The target was a rhodanese domain-containing protein from an unclassified Bacteroidota organism, possibly just one domain of it: MIYDKIITPLQLKKKIANEDELFIIDTRENTSFLKPIDSAIRLPASKIMEKLDTLPKEKPIILYCSHGVDSFFLMNILITEYGYTDVYSLKSGLEGWHKFIEKGAQ

The starting design was an 83-residue minibinder: NIEAIAEELKNALEYLKKQRKNKLTLADILEVLREAYYSVFGPDDDDDDDDDLDYAEFSEEEIEILELFVEIKTEALKDLKAQ

A model of the two together, with the target as the first chain:
């Protein structure tokens, strides 16, 4: 179901380790607050519809924003309106990712 | 209370649609959805949550509200795509 496409930081870490061509997209409109995930490409939510033809439809796409809200709705739209099937949203966004990384570093 | 939340979201979208002369963009819709989400769930600090290392889980109530937001979004997008 669509909620199976909301993934945790641990799940994202596993995908990064296991998938060679993972497309991670930083959808934040303002990114000066938190460092983006390594290898992420910035494509703000306000621009993503203009650039859909630059996104691979057949490779896994991970969307994230600061807290996971915009990226959840973006993921839903891509799946239901634009035919994407392998797209995911990071739960709790970049803030959750950094919290996960800090906890793992102990 | 969920019905009131849904009605406020619908009203916000209609108001914005009128302000934009029926030319809503996806970014406009996302902004309204994000504001509605935060008005219900709040980005308050809170300390409860924590770390769910392996499993993403929404409460049953959260899922119900999110599904309602998704339905309202789909209707707004239908109007946009019909242009």
């Amino acid at each position: 179901m669509i909620y199976d496409k909301i993934i945790t930081p641990l799940q994202l870490k596993k995908k990064i380790a296991n998938e060679d061509e993972l497309f991670i997209i930083d959808t934040r409109e303002n990114t000066s607050f938190l460092k983006p995930i390594d290898s992420a490409i910035r494509l703000p939510a306000s621009k993503i519809m203009e650039k859909l033809d630059t996104l691979p439809k057949e490779k896994p796409i991970i969307l994230y924003c600061s807290h996971g809200v915009d990226s959840f709705f973006l993921m839903n739209i891509l799946i239901t309106e634009y035919g994407y099937t392998d797209v995911y949203s990071l739960k709790s966004g970049l803030e959750g990712w950094h919290k996960f990384i800090e906890k793992g570093a102990q | 209370n969920i019905e009131a939340i849904a009605e406020e979201l619908k009203n916000a979208l209609e108001y914005l649609k009128k302000q934009r002369k029926n030319k809503l963009t996806l970014a406009d819709i996302l902004e309204v959805l994000r504001e509605a989400y935060y008005s219900v769930f709040g980005p308050d600090d809170d300390d409860d949550d924590d770390d769910d290392l392996d499993y993403a889980e929404f409460s049953e109530e959260e899922i119900e509200i999110l599904e309602l937001f998704v339905e309202i979004k789909t209707e707004a997008l239908k109007d946009l795509k019909a242009q």

The site centred on a helical, largely hydrophobic stretch of the target, with V69, F72, F73 and I77 lying among the polar D70, N76, T80 and E81. The binder laid its second and third helices against it, and also reached the target's Y3 and I6. All structures were computed, and every verdict on binding came from a prediction rather than an experiment. Each variant was compared with the template, the best design up to that point.

The first variant, D to E at position 49, was about as likely to bind as the template, by the model. Neither acid made a steady target contact from this binder loop.

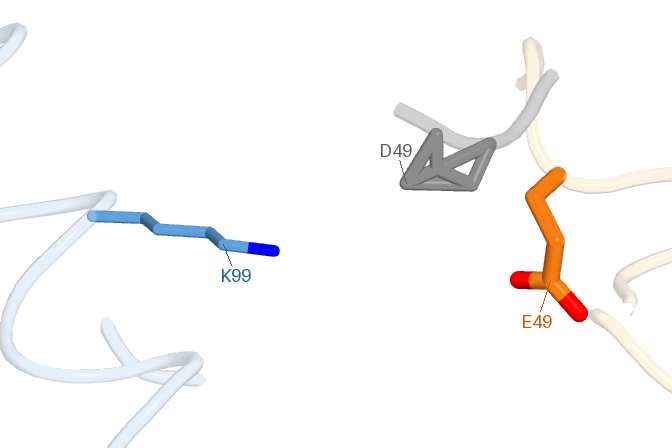
D to E at position 49 near target K99, with the old side chain gray, the new one orange and target residues blue. Throughout, dashed lines are the polar contacts of just the one model drawn; the description keeps to bonds found in a majority of the models.

A to E at position 27, in helix 2, also left the prediction level. The alanine had rested against target S46, whereas the glutamate sat near target E29, a pairing of like charges that carried no evident cost.

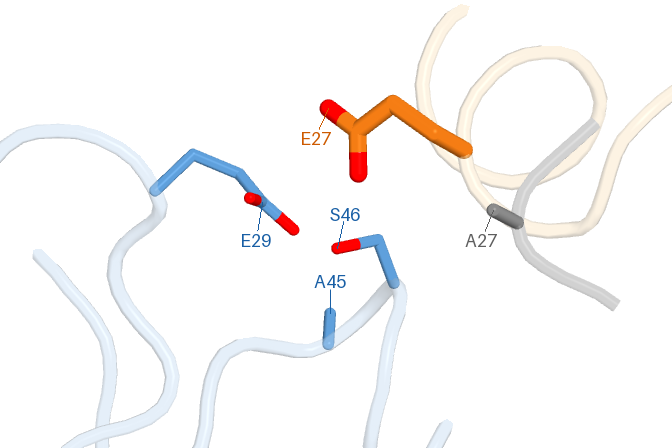
A to E at position 27, with target E29, A45 and S46.

Y to E at position 15 together with Y to F at position 37 made little difference to the model. Position 15, in helix 1, had no steady target contact either way. In helix 2, F37 lay against target V69 as the tyrosine had, suggesting that the hydroxyl was dispensable.

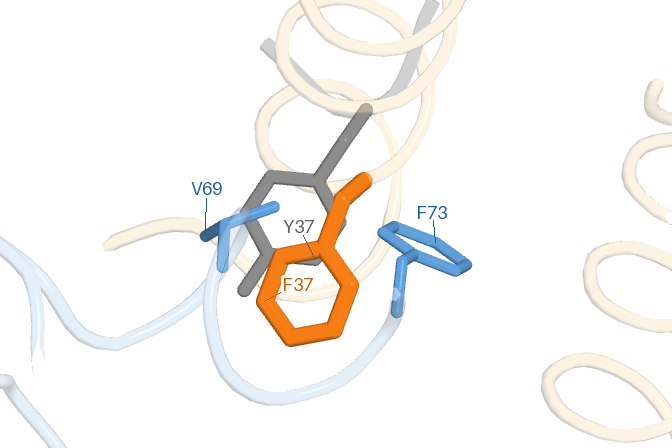
Y to F at position 37, with target V69 and F73.

With E to Q at position 67, in helix 3, the modelled chance of binding held steady. The glutamate had leaned on target Y3, and the glutamine made a backbone hydrogen bond with it, so the charge seemed unnecessary.

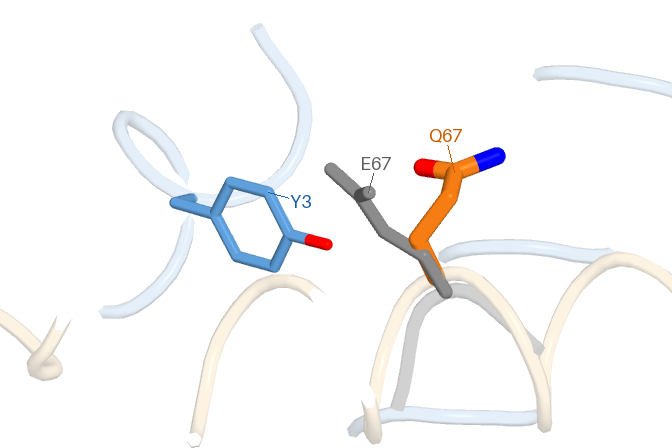
E to Q at position 67, with target Y3.

I to L at position 63 was likewise neutral in the prediction. Either isomer offered helix 3 a hydrophobic contact with target Y3, and a new contact between binder L66 and target F72 brought no clear benefit.

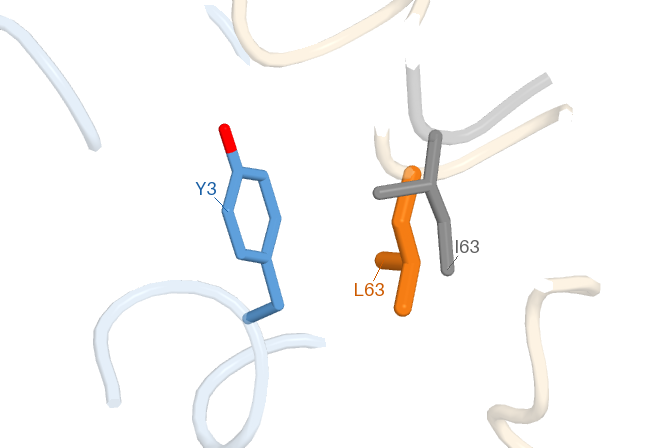
I to L at position 63, with target Y3.

K to D at position 73 made the design more likely to bind, by the model, and this variant became the template. The lysine, in helix 3, had hydrogen-bonded to target N76 and T80 and touched I77. Aspartate gave up T80, kept the others and added target F73. Binder V70 also gained contact with target I2 and a backbone hydrogen bond with N76, while binder E67 formed one with Y3. The shorter side chain may have let the helix seat more closely.

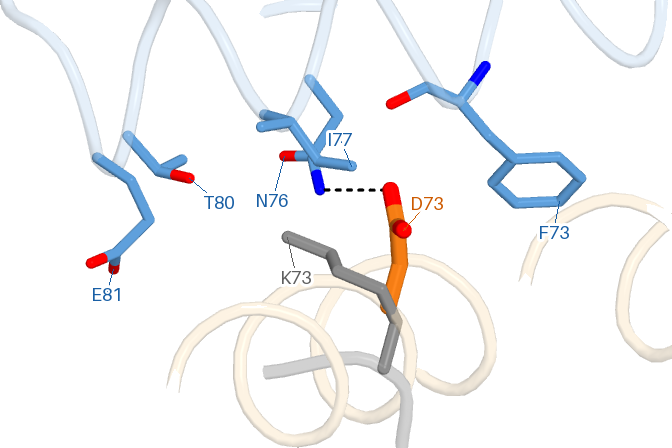
K to D at position 73, with target F73, N76, I77, T80 and E81.

The model was indifferent to K to R at position 81. At this end of helix 3, both bases formed a salt bridge with target E81 and lay against Y82.

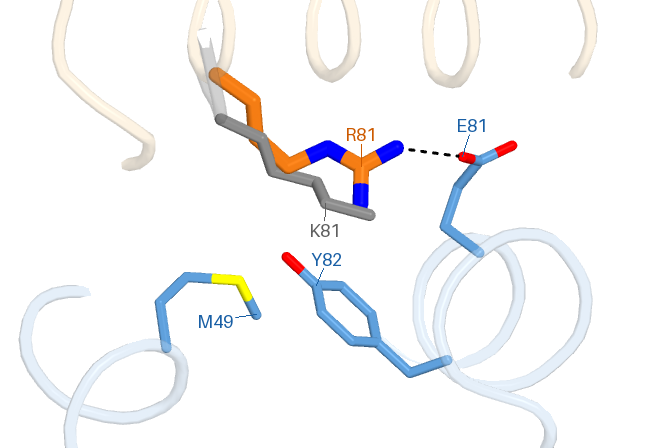
K to R at position 81, with target M49, E81 and Y82.

After F to I at position 69, the design was far less likely to bind, and the model could no longer place it reliably. The phenylalanine had met target F73 from helix 3. A smaller, branched side chain probably could not replace that broad aromatic contact.

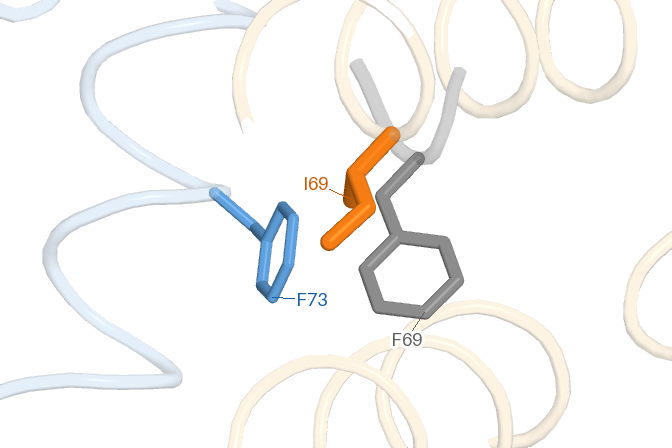
F to I at position 69, with target F73.

L to M at position 53 with L to K at position 77 lowered the predicted likelihood of binding. In the loop, a glancing contact with target K91 gave way to a backbone hydrogen bond with T8. In helix 3, the leucine had covered target I77 and E81; lysine kept I77 and hydrogen-bonded to the backbone of target F73, but the helix lost hydrogen bonds to N76 and T80. A charge on this hydrophobic patch was a plausible cause, though neither mutation was tested alone.

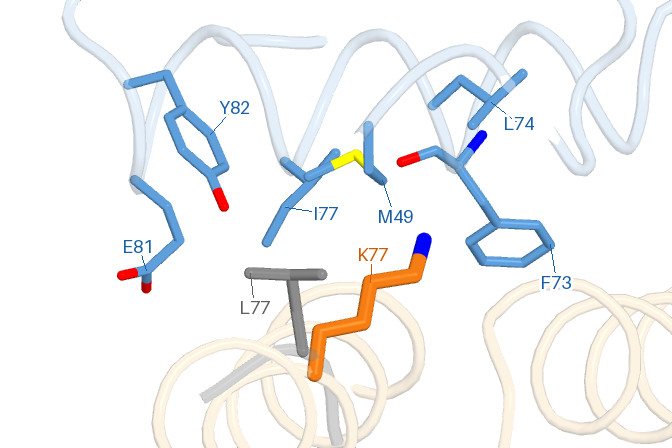
L to K at position 77, with target F73, L74, I77 and E81.

A to M at position 27 and Y to R at position 37 together left the design far less likely to bind, with no dependable docking in the model. A27 had no steady target contact in this template, while Y37 rested on target V69. Replacing that ring with a charged group was the more obvious suspect, but methionine could have contributed.

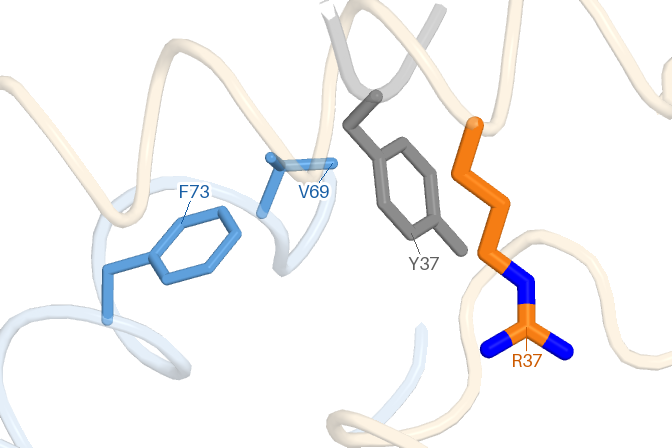
Y to R at position 37, overlaid on the template's pose, with target V69 and F73.

E to V at position 67 sharply reduced the modelled chance of binding, and no trustworthy pose emerged. The glutamate had both touched target Y3 and made a backbone hydrogen bond with it. Since glutamine had been tolerated earlier, valine's shape or hydrophobicity seemed more relevant than the missing charge.

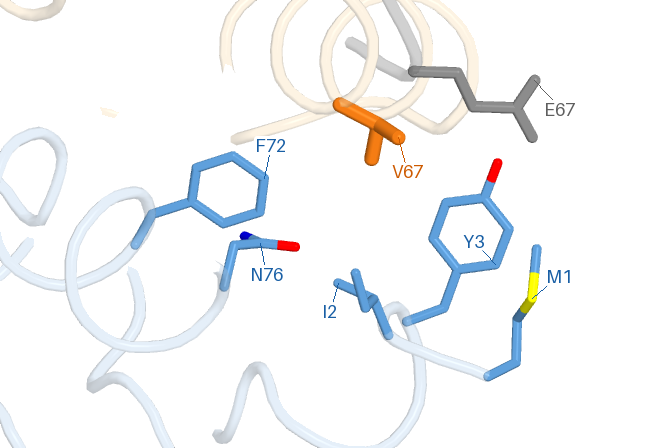
E to V at position 67, with target I2, Y3, F72 and N76.

The model judged D to N at position 73 less likely to bind. Asparagine retained target I77 but lost F73 and the hydrogen bond to N76, and binder L66 and E67 came away from Y3. The two side chains are similar in size, so aspartate's advantage probably involved the carboxylate as well as its shortness.

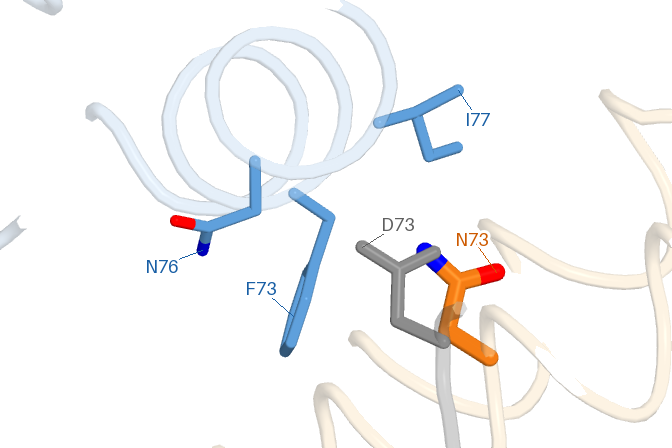
D to N at position 73, with target F73, N76 and I77.

E to I at position 67 gave a design much less likely to bind, by the model. Isoleucine still touched target Y3, but the backbone hydrogen bond disappeared and the binder shifted, taking its V70 away from target F72 and N76. Valine and isoleucine both branch at the beta carbon, which helices accommodate poorly, and that may explain their shared outcome.

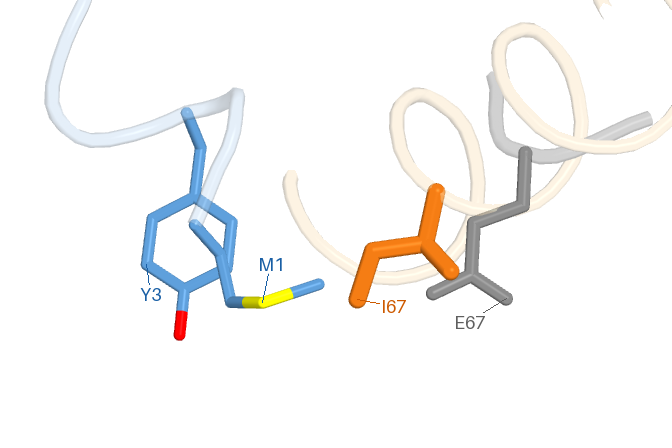
E to I at position 67, with target M1 and Y3.

Combining T to Q at position 74 with K to W at position 81 made predicted binding less likely. The threonine, in helix 3, had hydrogen-bonded to target N76 and T80, whereas glutamine merely touched T80. Tryptophan kept target Y82 but could not form the salt bridge with E81. Either polar loss might have been responsible.

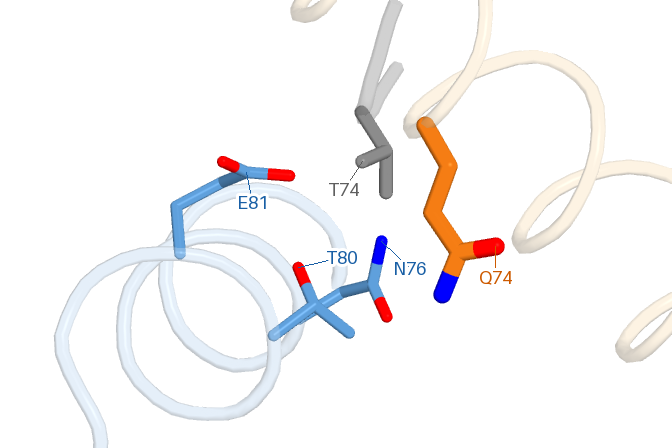
T to Q at position 74, with target N76, T80 and E81.

With L to R at position 26 and V to Y at position 70, the design became far less likely to bind, and the model found no convincing arrangement. L26, in helix 2, had nestled against target M49 and L74, and V70 against I2, F72 and N76. A charge at the first site or a bulky ring at the second could each have disrupted the fit.

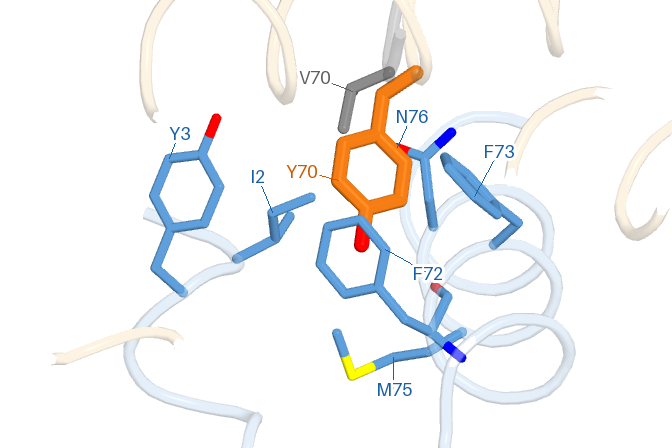
V to Y at position 70, overlaid on the template's pose, with target I2, F72 and N76.

R to K at position 34 plus Y to F at position 38, both in helix 2, came out less likely to bind in the model. Lysine preserved the salt bridge with target D70, both positions still touched V69, and phenylalanine added H67. Farther away, binder E67 lost hold of Y3, but the local contacts offered no clear explanation.

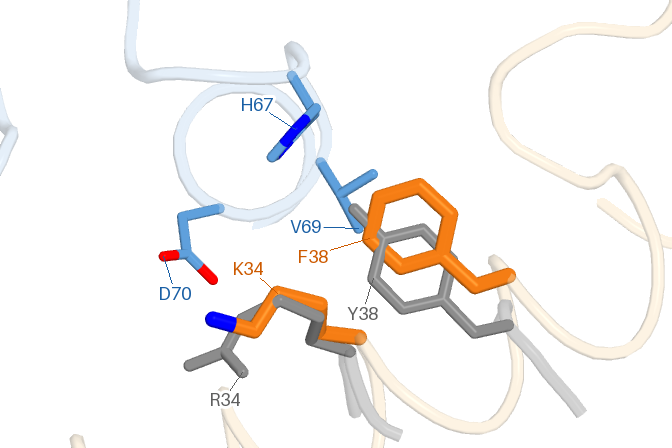
R to K at position 34 and Y to F at position 38, with target H67, V69 and D70.

V to A at position 70 made the design far more likely to bind, by the model, and was carried into the template. Alanine kept the backbone hydrogen bond with target N76 while shedding valine's packing against I2, F72 and N76. Binder L66 and E67 left Y3, but binder L30 gained target F73, and binder F58 gained K91. A small, helix-favoring residue perhaps relieved crowding and let the rest of the interface settle.

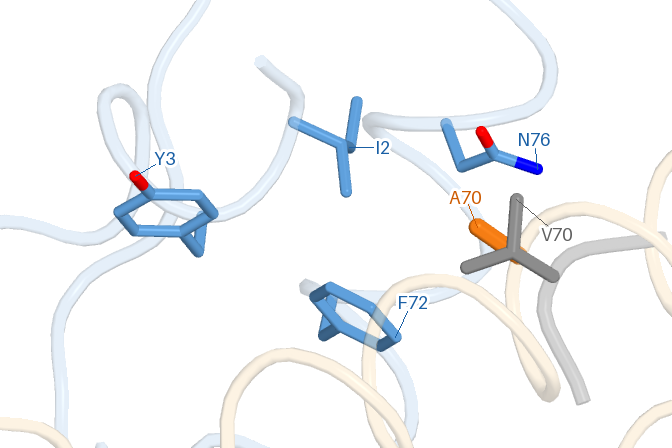
V to A at position 70, with target I2, Y3, F72 and N76.

Predicted binding hardly moved with I to V at position 63. The smaller side chain still reached target Y3, and binder E67 regained contact there without evident benefit.

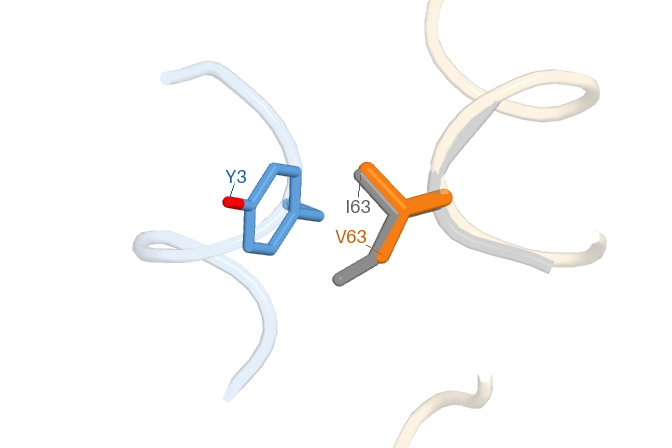
I to V at position 63, with target Y3.

D to L at position 51 with F to Y at position 58, both in the long loop, made the design more likely to bind in the model, and both were kept. Leucine preserved the aspartate's contact with target P9 and its main-chain hydrogen bond with L10, and extended to G96 and F100, a surface suited to a nonpolar side chain. Tyrosine held target I6 and K91 but released Y3, while binder D50 and E57 also engaged K91. The added hydrophobic packing was an attractive explanation, although the two mutations were never separated.

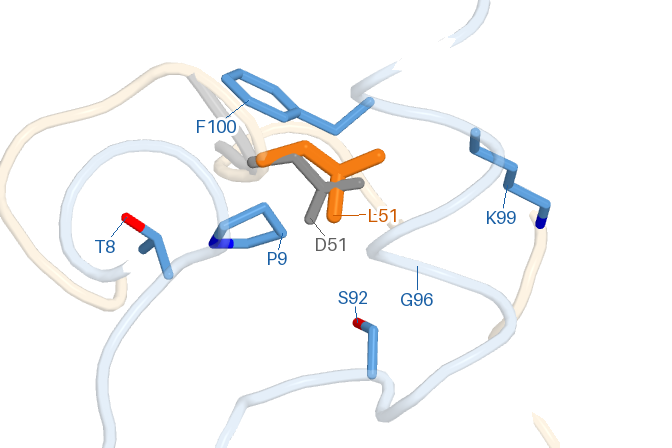
D to L at position 51, with target P9, G96, K99 and F100.

That variant was the best overall, with a confidently modelled interface and a far greater predicted likelihood of binding than the start. It carried L51, Y58, A70 and D73: NIEAIAEELKNALEYLKKQRKNKLTLADILEVLREAYYSVFGPDDDDDDDLDLDYAEYSEEEIEILELFAEIDTEALKDLKAQ

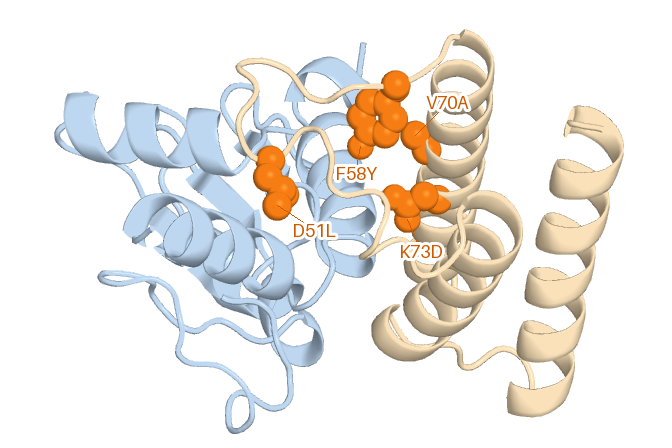
The final complex, with the target pale blue, the binder pale orange and the side chains that differ from the start as orange spheres.

Taken together, the predictions favored hydrophobic cover for the target's M49, V69, F73, L74 and I77, supplied by binder L26, L30, L33 and L77 and by aromatic rings at positions 37 and 69. Opposite target N76, they favored a small alanine at binder position 70 and hydrogen bonds from binder D73 and T74. Binder R34 and a base at position 81 complemented the target's D70 and E81. In the loop, the preferred combination put L51 against target P9 and F100 and Y58 against I6 and K91, with nearby binder acids pairing with target K14, K91 and K99.

The clearest things to avoid, by the model, were valine or isoleucine at binder position 67, isoleucine at 69, and lysine or asparagine at 73. Positive charges at 26, 37 or 77, bulk at 70, and loss of the polar bonds at 74 or 81 also looked unfavorable, though that evidence came only from paired mutations.